# An antibody Fv against a KH domain from Emiliania huxleyi

The chemical problem here is a mixed surface: long, charged arginines lie among hydrophobic side chains, beside a glycine-rich loop that offers mostly backbone. A binder has to cover the nonpolar parts without burying polar groups unpartnered. The target is a K Homology domain-containing protein from Emiliania huxleyi, possibly just one domain of it. Every structure and binding outcome here is computed, not measured.

Target sequence: PRVLKLLFPHNSCGVVMGRGGEFIRQLITATGASVRISQPSEMIVATQERVVTISGNVAAVDAAQDAIFQRM

Starting Fv: VH: QVQLVQSGAEVKKPGASVKLSCKASGYTFTLYAIHWVRQAPGQSLEWLGWIRVADGDTQYSQKFQDRVTITRDTSARTSYMELSSLRSGDTAVYFCARSEDGYPTKKLDYWGKGTLVTVSS VL: DIQMTQSPDSLAVSLGERATINCKSSQSLYFSSDGKNYLAWYQQKPGQPPKVLIYWASTRASGVPDRFSASGSGTDFTLTISSLQAADVAVYYCHQGYSSPQTFGQGTKVEIK

Numbering runs sequentially along each chain. Each design is compared with its parent, the best design up to that point.

## The CDR loops of VH and VL

The model cannot place the starting Fv on the target with any certainty, so the first parent offers no dependable contacts.

Design 1 changes VH leucine 31 to arginine and VH aspartate 101 to serine, and scores below the parent. The pair makes the heavy-chain loops more positive, which may be unhelpful against an arginine-bearing target, but there is no reliable pose to check.

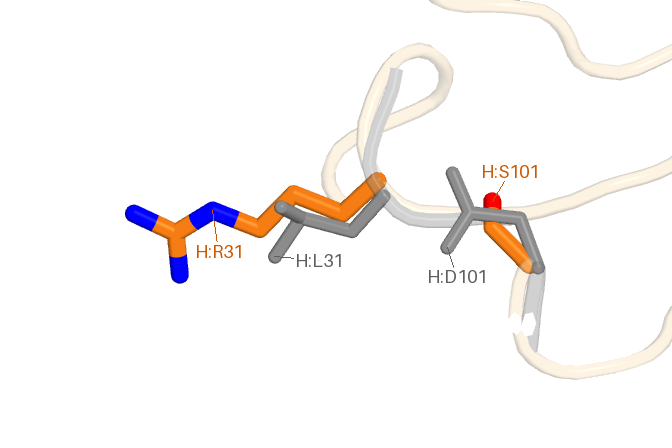
VH leucine 31 to arginine and aspartate 101 to serine, with the parent overlaid on the new pose, old side chains gray and new ones orange; target residues, blue elsewhere, are too distant to draw. Only one of the repeated predictions is pictured each time, with dashes for its possible hydrogen bonds; the text follows the consensus of the predictions, so the two can differ.

Design 2, VH glutamine 59 to leucine with VL phenylalanine 31 to glycine, scores about level with the parent. One loop gains a hydrophobic group and another loses one, and the docking stays uncertain.

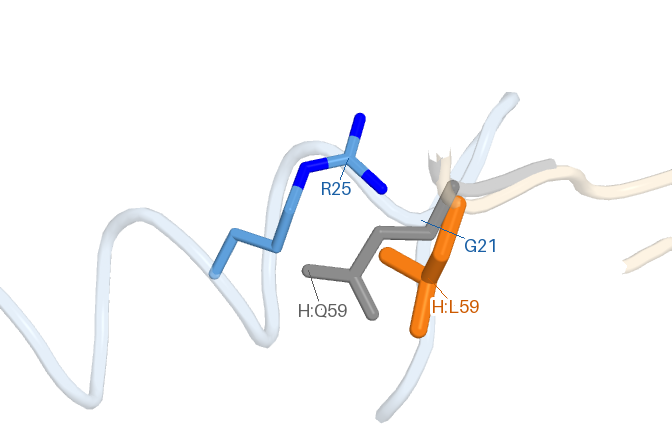
VH glutamine 59 to leucine near target Gly21 and Arg25, parent overlaid.

VH glutamate 100 to aspartate and VL tyrosine 98 to phenylalanine make design 3, which is predicted to bind worse. These mutations only shorten an acid and remove a hydroxyl, and no trustworthy contacts explain the drop.

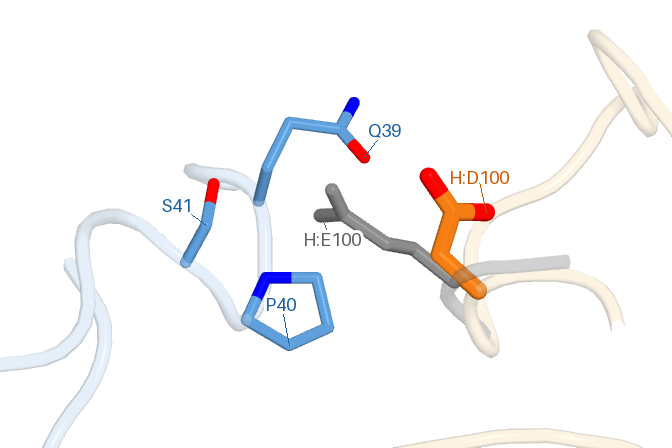
VH glutamate 100 to aspartate beside target Gln39, Pro40 and Ser41.

With VH arginine 52 to serine and VL serine 33 to threonine, design 4 is less likely to bind, by the model. It gives up a long hydrogen-bond donor and adds a branched side chain, but the placement is too doubtful to blame either.

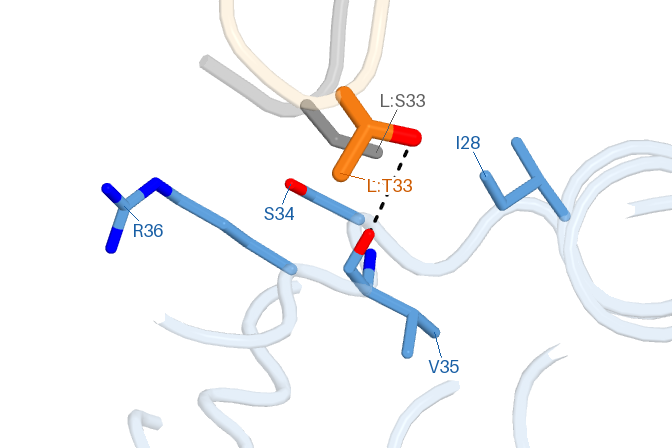
VL serine 33 to threonine with target Ile28, Ser34, Val35 and Arg36.

Design 5 combines VH leucine 31 to aspartate with VH aspartate 57 to glutamate and scores below the parent, again without a settled pose. Neither charge at VH 31 has helped, although each came with a second mutation.

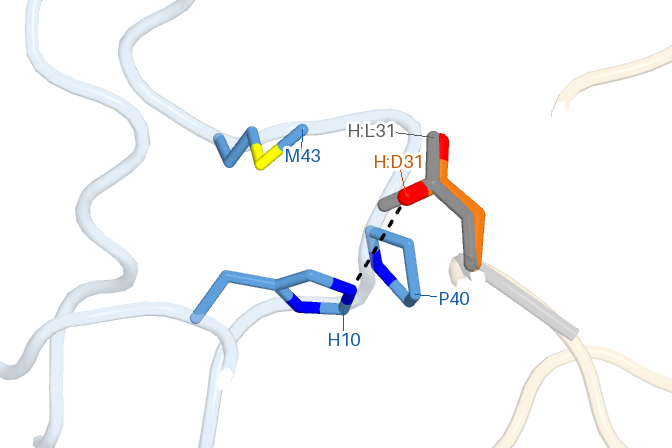
VH leucine 31 to aspartate beside target His10, Pro40 and Met43.

In design 6, VH alanine 54 to tyrosine and VH aspartate 101 to threonine are predicted to destabilize the complex. Adding a ring and removing an acid leaves the docking unresolved.

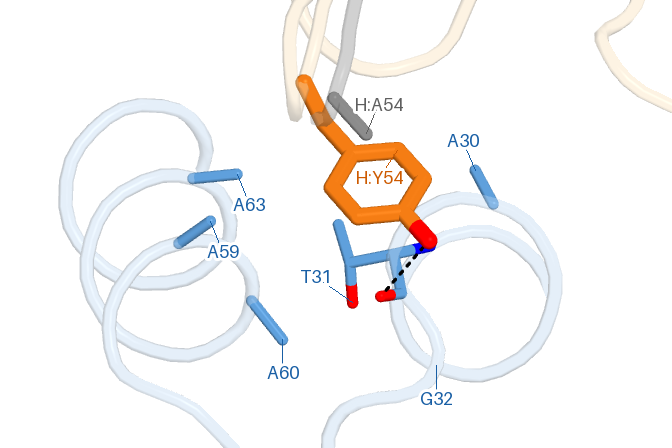
VH alanine 54 to tyrosine near target Thr31, Gly32 and Ala59, parent overlaid.

Design 7 carries only VL aspartate 34 to glutamate and is predicted to bind worse. The charge is the same and the reach longer; the structure is too uncertain to say why that matters.

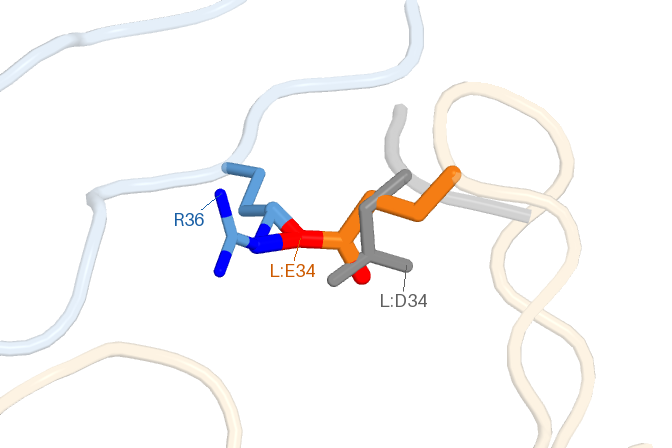
VL aspartate 34 to glutamate near target Arg36, parent overlaid.

VH aspartate 55 to glycine and VL serine 33 to arginine, in design 8, score below the parent. This is another shift toward positive charge with no credible interface, and the starting Fv remains the parent.

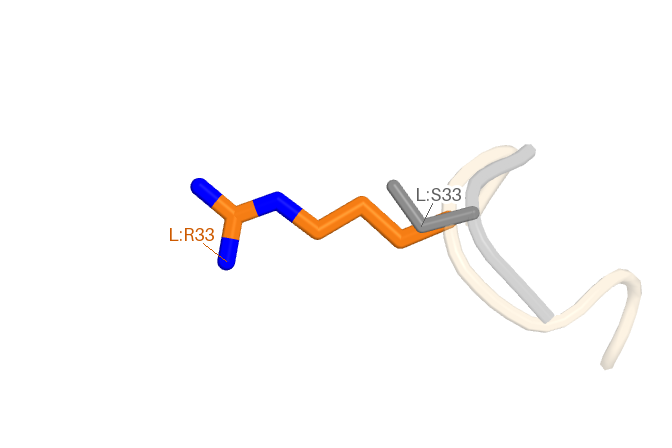
VL serine 33 to arginine, parent overlaid, with no target residue near enough to draw.

## CDR-H1 and CDR-H2

Design 9 changes VH leucine 31 to tyrosine and VH glutamine 59 to serine, and is predicted to bind far better. The Fv now takes a well-defined position. VH Tyr31 lies against target His10, Pro40 and Met43 and hydrogen-bonds to target Gln48. Tyrosine suits such a patch, with a flat ring for the proline and methionine and a hydroxyl for the amide.

VH Ser59 only grazes target Arg19 and Gly20, so its contribution may be to leave room. The mutations arrive together and share the credit, and this design becomes the parent.

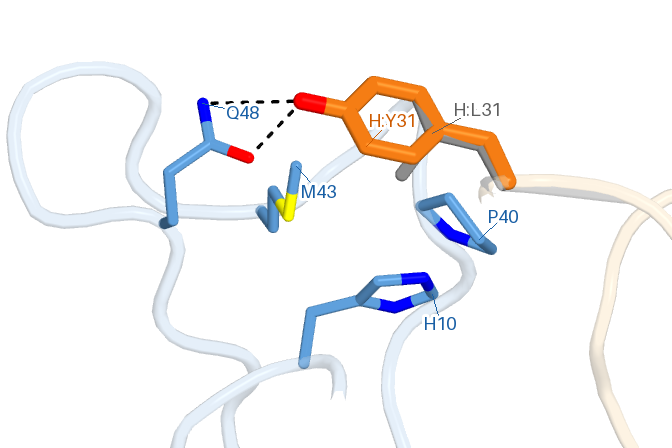
VH leucine 31 to tyrosine among target His10, Pro40, Met43 and Gln48.

## CDR-H3 and CDR-L1

Design 10, VH glutamate 100 to arginine with VL serine 33 to methionine, is much less likely to bind, by the model. In the parent, VH Glu100 hydrogen-bonds to target Ser41, while VL Ser33 rests on target Ser34 and Val35 and bonds to the valine's backbone. Arginine reverses the acid's charge, and methionine puts bulk where a hydroxyl met the strand. Either could explain why the defined pose disappears.

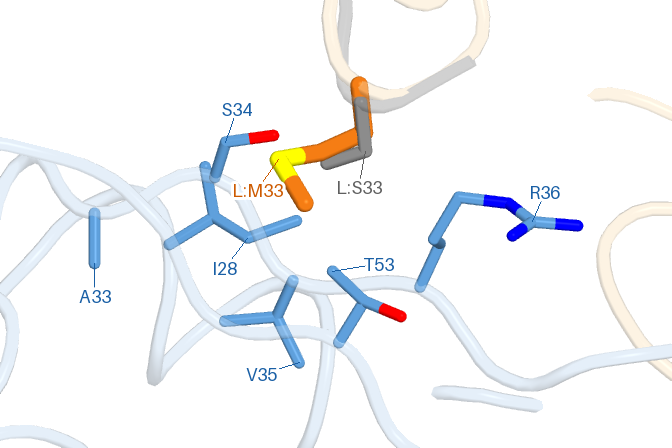
VL serine 33 to methionine near target Ser34, Val35 and Arg36, overlaid on the parent's pose.

In design 11, VH aspartate 101 to leucine and VH tyrosine 103 to glutamate are predicted to destabilize the complex severely. VH Asp101 touches target His10 in the parent and holds target Arg50 through a salt bridge and a backbone hydrogen bond. VH Tyr103 covers target Gly21, Ile24 and Arg25. Leucine cannot pair with the arginine, and glutamate is a poor cover for an isoleucine, so both mutations plausibly contribute to the loss of the pose.

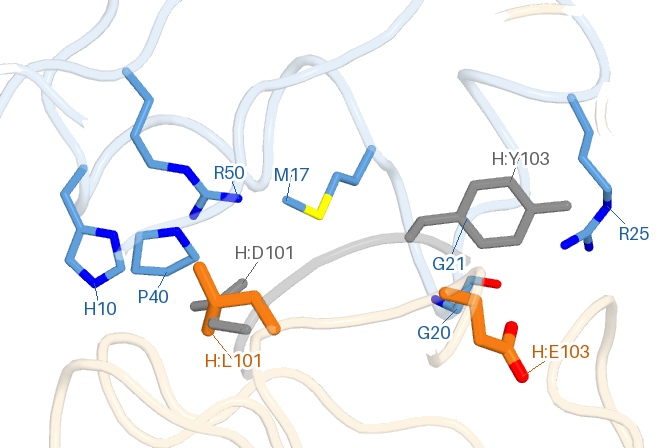
VH aspartate 101 to leucine and tyrosine 103 to glutamate with target His10, Met17, Arg25 and Arg50, overlaid on the parent's pose.

VH lysine 106 to tyrosine, alone in design 12, is predicted to stabilize the complex. The lysine has no consistent partner on the target, whereas the ring settles against target Gln39. VH Glu100 also gains a bond to the backbone of target Ser41, and the VL Tyr98 backbone gains one to target Arg25. The ring probably both extends the interface and steadies CDR-H3. This is the new parent.

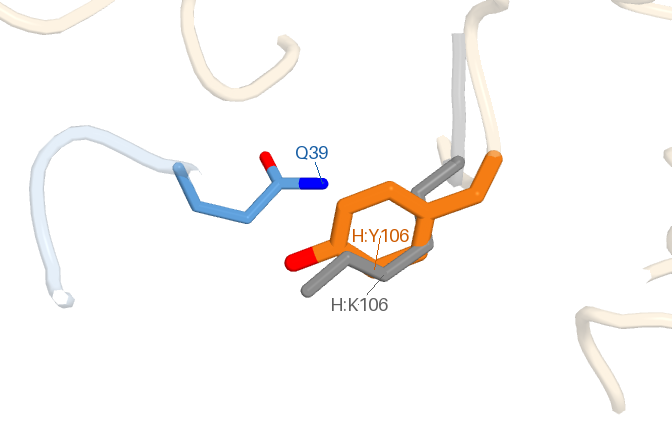
VH lysine 106 to tyrosine beside target Gln39.

## CDR-H2 and the glycine-rich loop

Design 13 changes VH aspartate 55 to lysine and scores far below the parent. The aspartate just brushes target Gly14 and the lysine just brushes target Asn11, so direct contacts explain little.

Elsewhere the fit shifts. VH Thr30 and Tyr31 lose their hydrogen bonds to target His10 and Gln48, and VH Tyr103 leaves target Gly21 and picks up Ile28. New contacts from VH Asp57 and Ser59 to target Gly20 do not compensate. Reversing a charge near a basic surface may be enough to unseat the neighbouring loops.

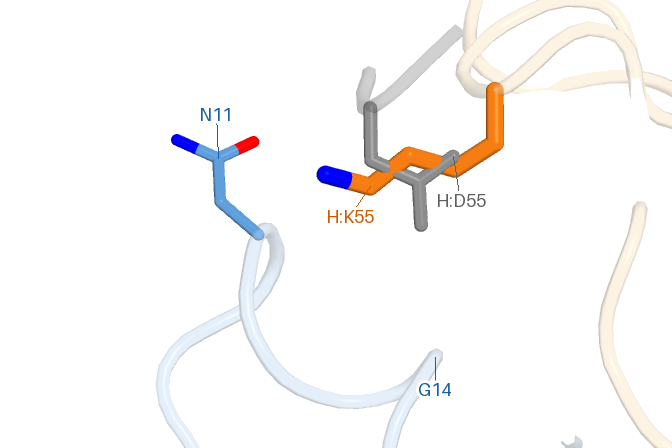
VH aspartate 55 to lysine near target Asn11 and Gly14.

With VH aspartate 57 to valine and VH threonine 58 to serine, design 14 is predicted to bind better. Valine lies against target Arg19 as the aspartate did, perhaps suiting the aliphatic stem of the arginine. VH 58 goes from a glancing touch to a backbone hydrogen bond with that same residue, and VH Arg52 now meets target Gly14 and bonds to its backbone. The loop seems to seat more closely, though the two effects cannot be separated. Both mutations pass into the parent.

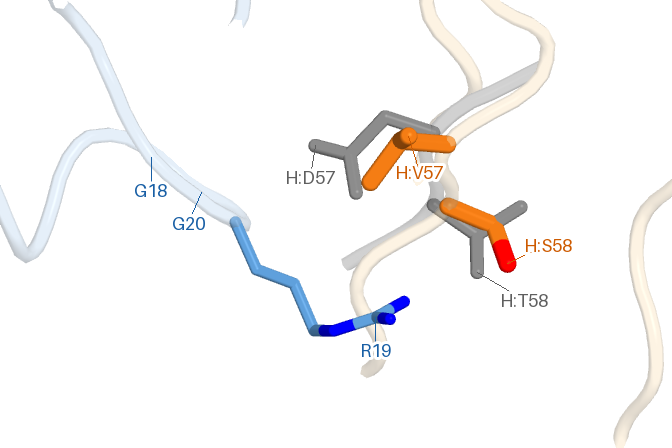
VH aspartate 57 to valine and threonine 58 to serine along target Gly18, Arg19 and Gly20.

## The aromatic positions and their neighbours

Design 15, VH tyrosine 103 to phenylalanine, scores about the same as the parent and is not carried forward. Either ring covers target Met17, Gly20, Gly21, Ile24 and Arg25. The hydroxyl's bond to target Arg25 goes, while VL Tyr98 gains one to that arginine. The ring appears to matter more than its hydroxyl.

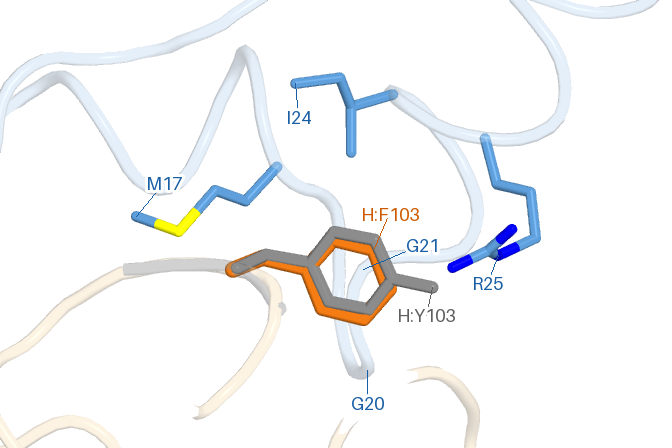
VH tyrosine 103 to phenylalanine against target Met17, Gly20, Gly21, Ile24 and Arg25.

Design 16 reverts VH tyrosine 31 to leucine and VH serine 59 to glutamine, and is predicted to bind worse. Leucine keeps target His10 and Pro40 but loses Met43 and the bond to Gln48. Glutamine meets target Met17, Gly20 and Gly21, where serine rested on Arg19.

The VH Gly102 backbone gains a bond to target Gln39, but VH Asp101 loses its His10 contact and its backbone bond to Arg50, and the VL Tyr98 backbone releases Arg25. A pose survives, which suggests that the intervening mutations help hold it.

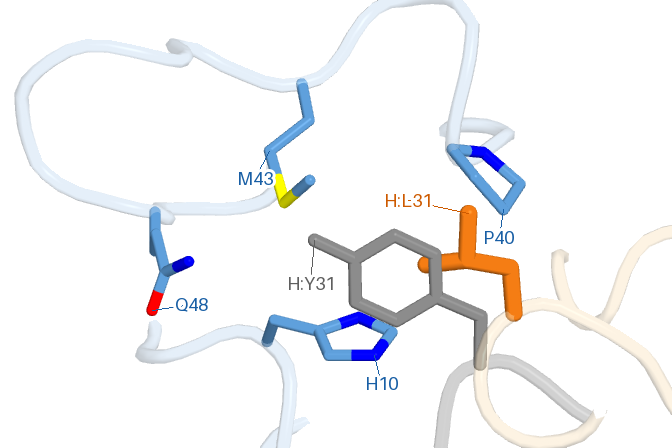
VH tyrosine 31 to leucine with target His10, Pro40, Met43 and Gln48.

VH tyrosine 103 to leucine and VL tyrosine 98 to aspartate make design 17 far less likely to bind, by the model. Of the broad patch under the ring, leucine reaches only target Gly20. VL Asp98 keeps the backbone bond to target Arg25 and adds a salt bridge, and VL Ser33 trades packing on target Ser34 for hydrogen bonds. VH Asp101 again loses His10 and its backbone bond to Arg50. The new polar contacts apparently cannot make up for removing both rings.

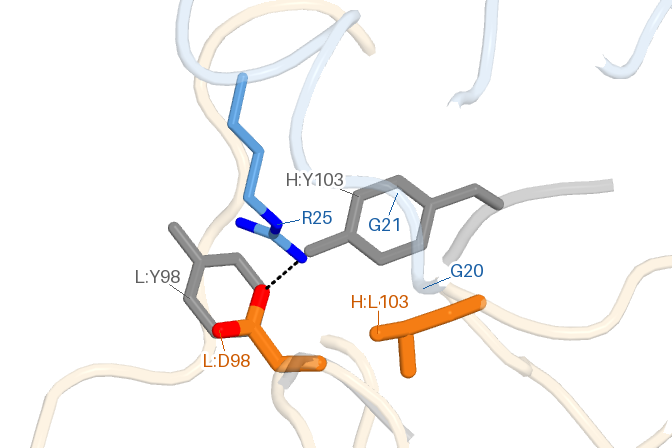
VH tyrosine 103 to leucine and VL tyrosine 98 to aspartate near target Gly20, Gly21 and Arg25, parent overlaid.

Design 18 pairs VH tyrosine 31 to valine with VH glycine 102 to tryptophan and scores far below the parent, with no reliable pose left. Valine is probably too short to span target His10, Pro40 and Met43, and it cannot bond to Gln48. The glycine sits just within reach of target Met17 and Arg50, where an indole may not fit. Either mutation could be responsible.

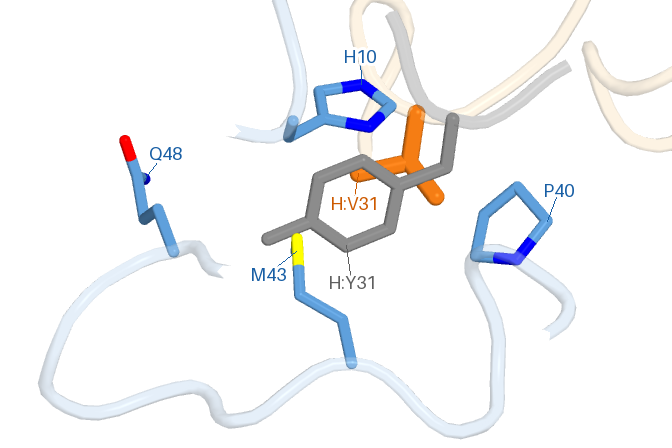
VH tyrosine 31 to valine with target His10, Pro40, Met43 and Gln48.

## What this target wants

The best design overall is design 14, which has a confidently modelled interface and is predicted to bind far better than the start. It carries VH Tyr31, Val57, Ser58, Ser59 and Tyr106, with VL unchanged.

Final Fv: VH: QVQLVQSGAEVKKPGASVKLSCKASGYTFTYYAIHWVRQAPGQSLEWLGWIRVADGVSSYSQKFQDRVTITRDTSARTSYMELSSLRSGDTAVYFCARSEDGYPTYKLDYWGKGTLVTVSS VL: DIQMTQSPDSLAVSLGERATINCKSSQSLYFSSDGKNYLAWYQQKPGQPPKVLIYWASTRASGVPDRFSASGSGTDFTLTISSLQAADVAVYYCHQGYSSPQTFGQGTKVEIK

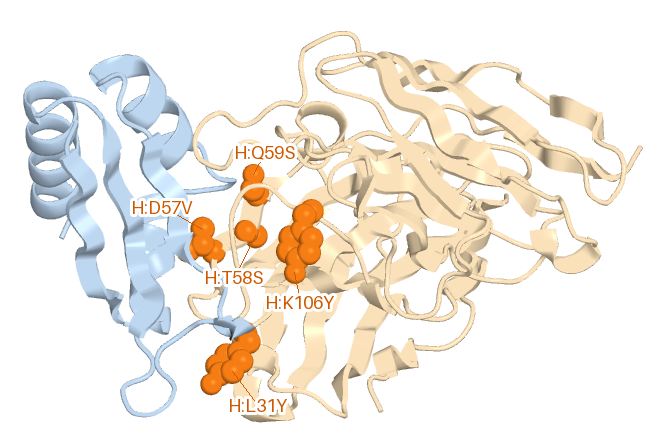
The final complex, target pale blue and Fv pale orange, with side chains that differ from the start as orange spheres.

The predictions favor aromatic rings at well-separated places: tyrosine at VH 31 for target His10, Pro40, Met43 and Gln48, tyrosine or phenylalanine at VH 103 for the patch from Met17 to Arg25, and tyrosine at VH 106 for Gln39.

Polar contacts position those rings. The model favors keeping VH Glu100 for target Ser41, VH Asp101 for Arg50 and VL Ser33 for the strand at Val35, although these were only mutated in pairs. Along the glycine-rich loop it favors VH Arg52 reaching the target backbone, with compact Val57, Ser58 and Ser59 against Arg19.

The clearest thing to avoid is lysine at VH 55. Paired mutations also argue against removing the CDR-H3 acids, replacing the rings at VH 31 and 103 with aliphatic or charged side chains, and adding bulk at VH 102 or VL 33.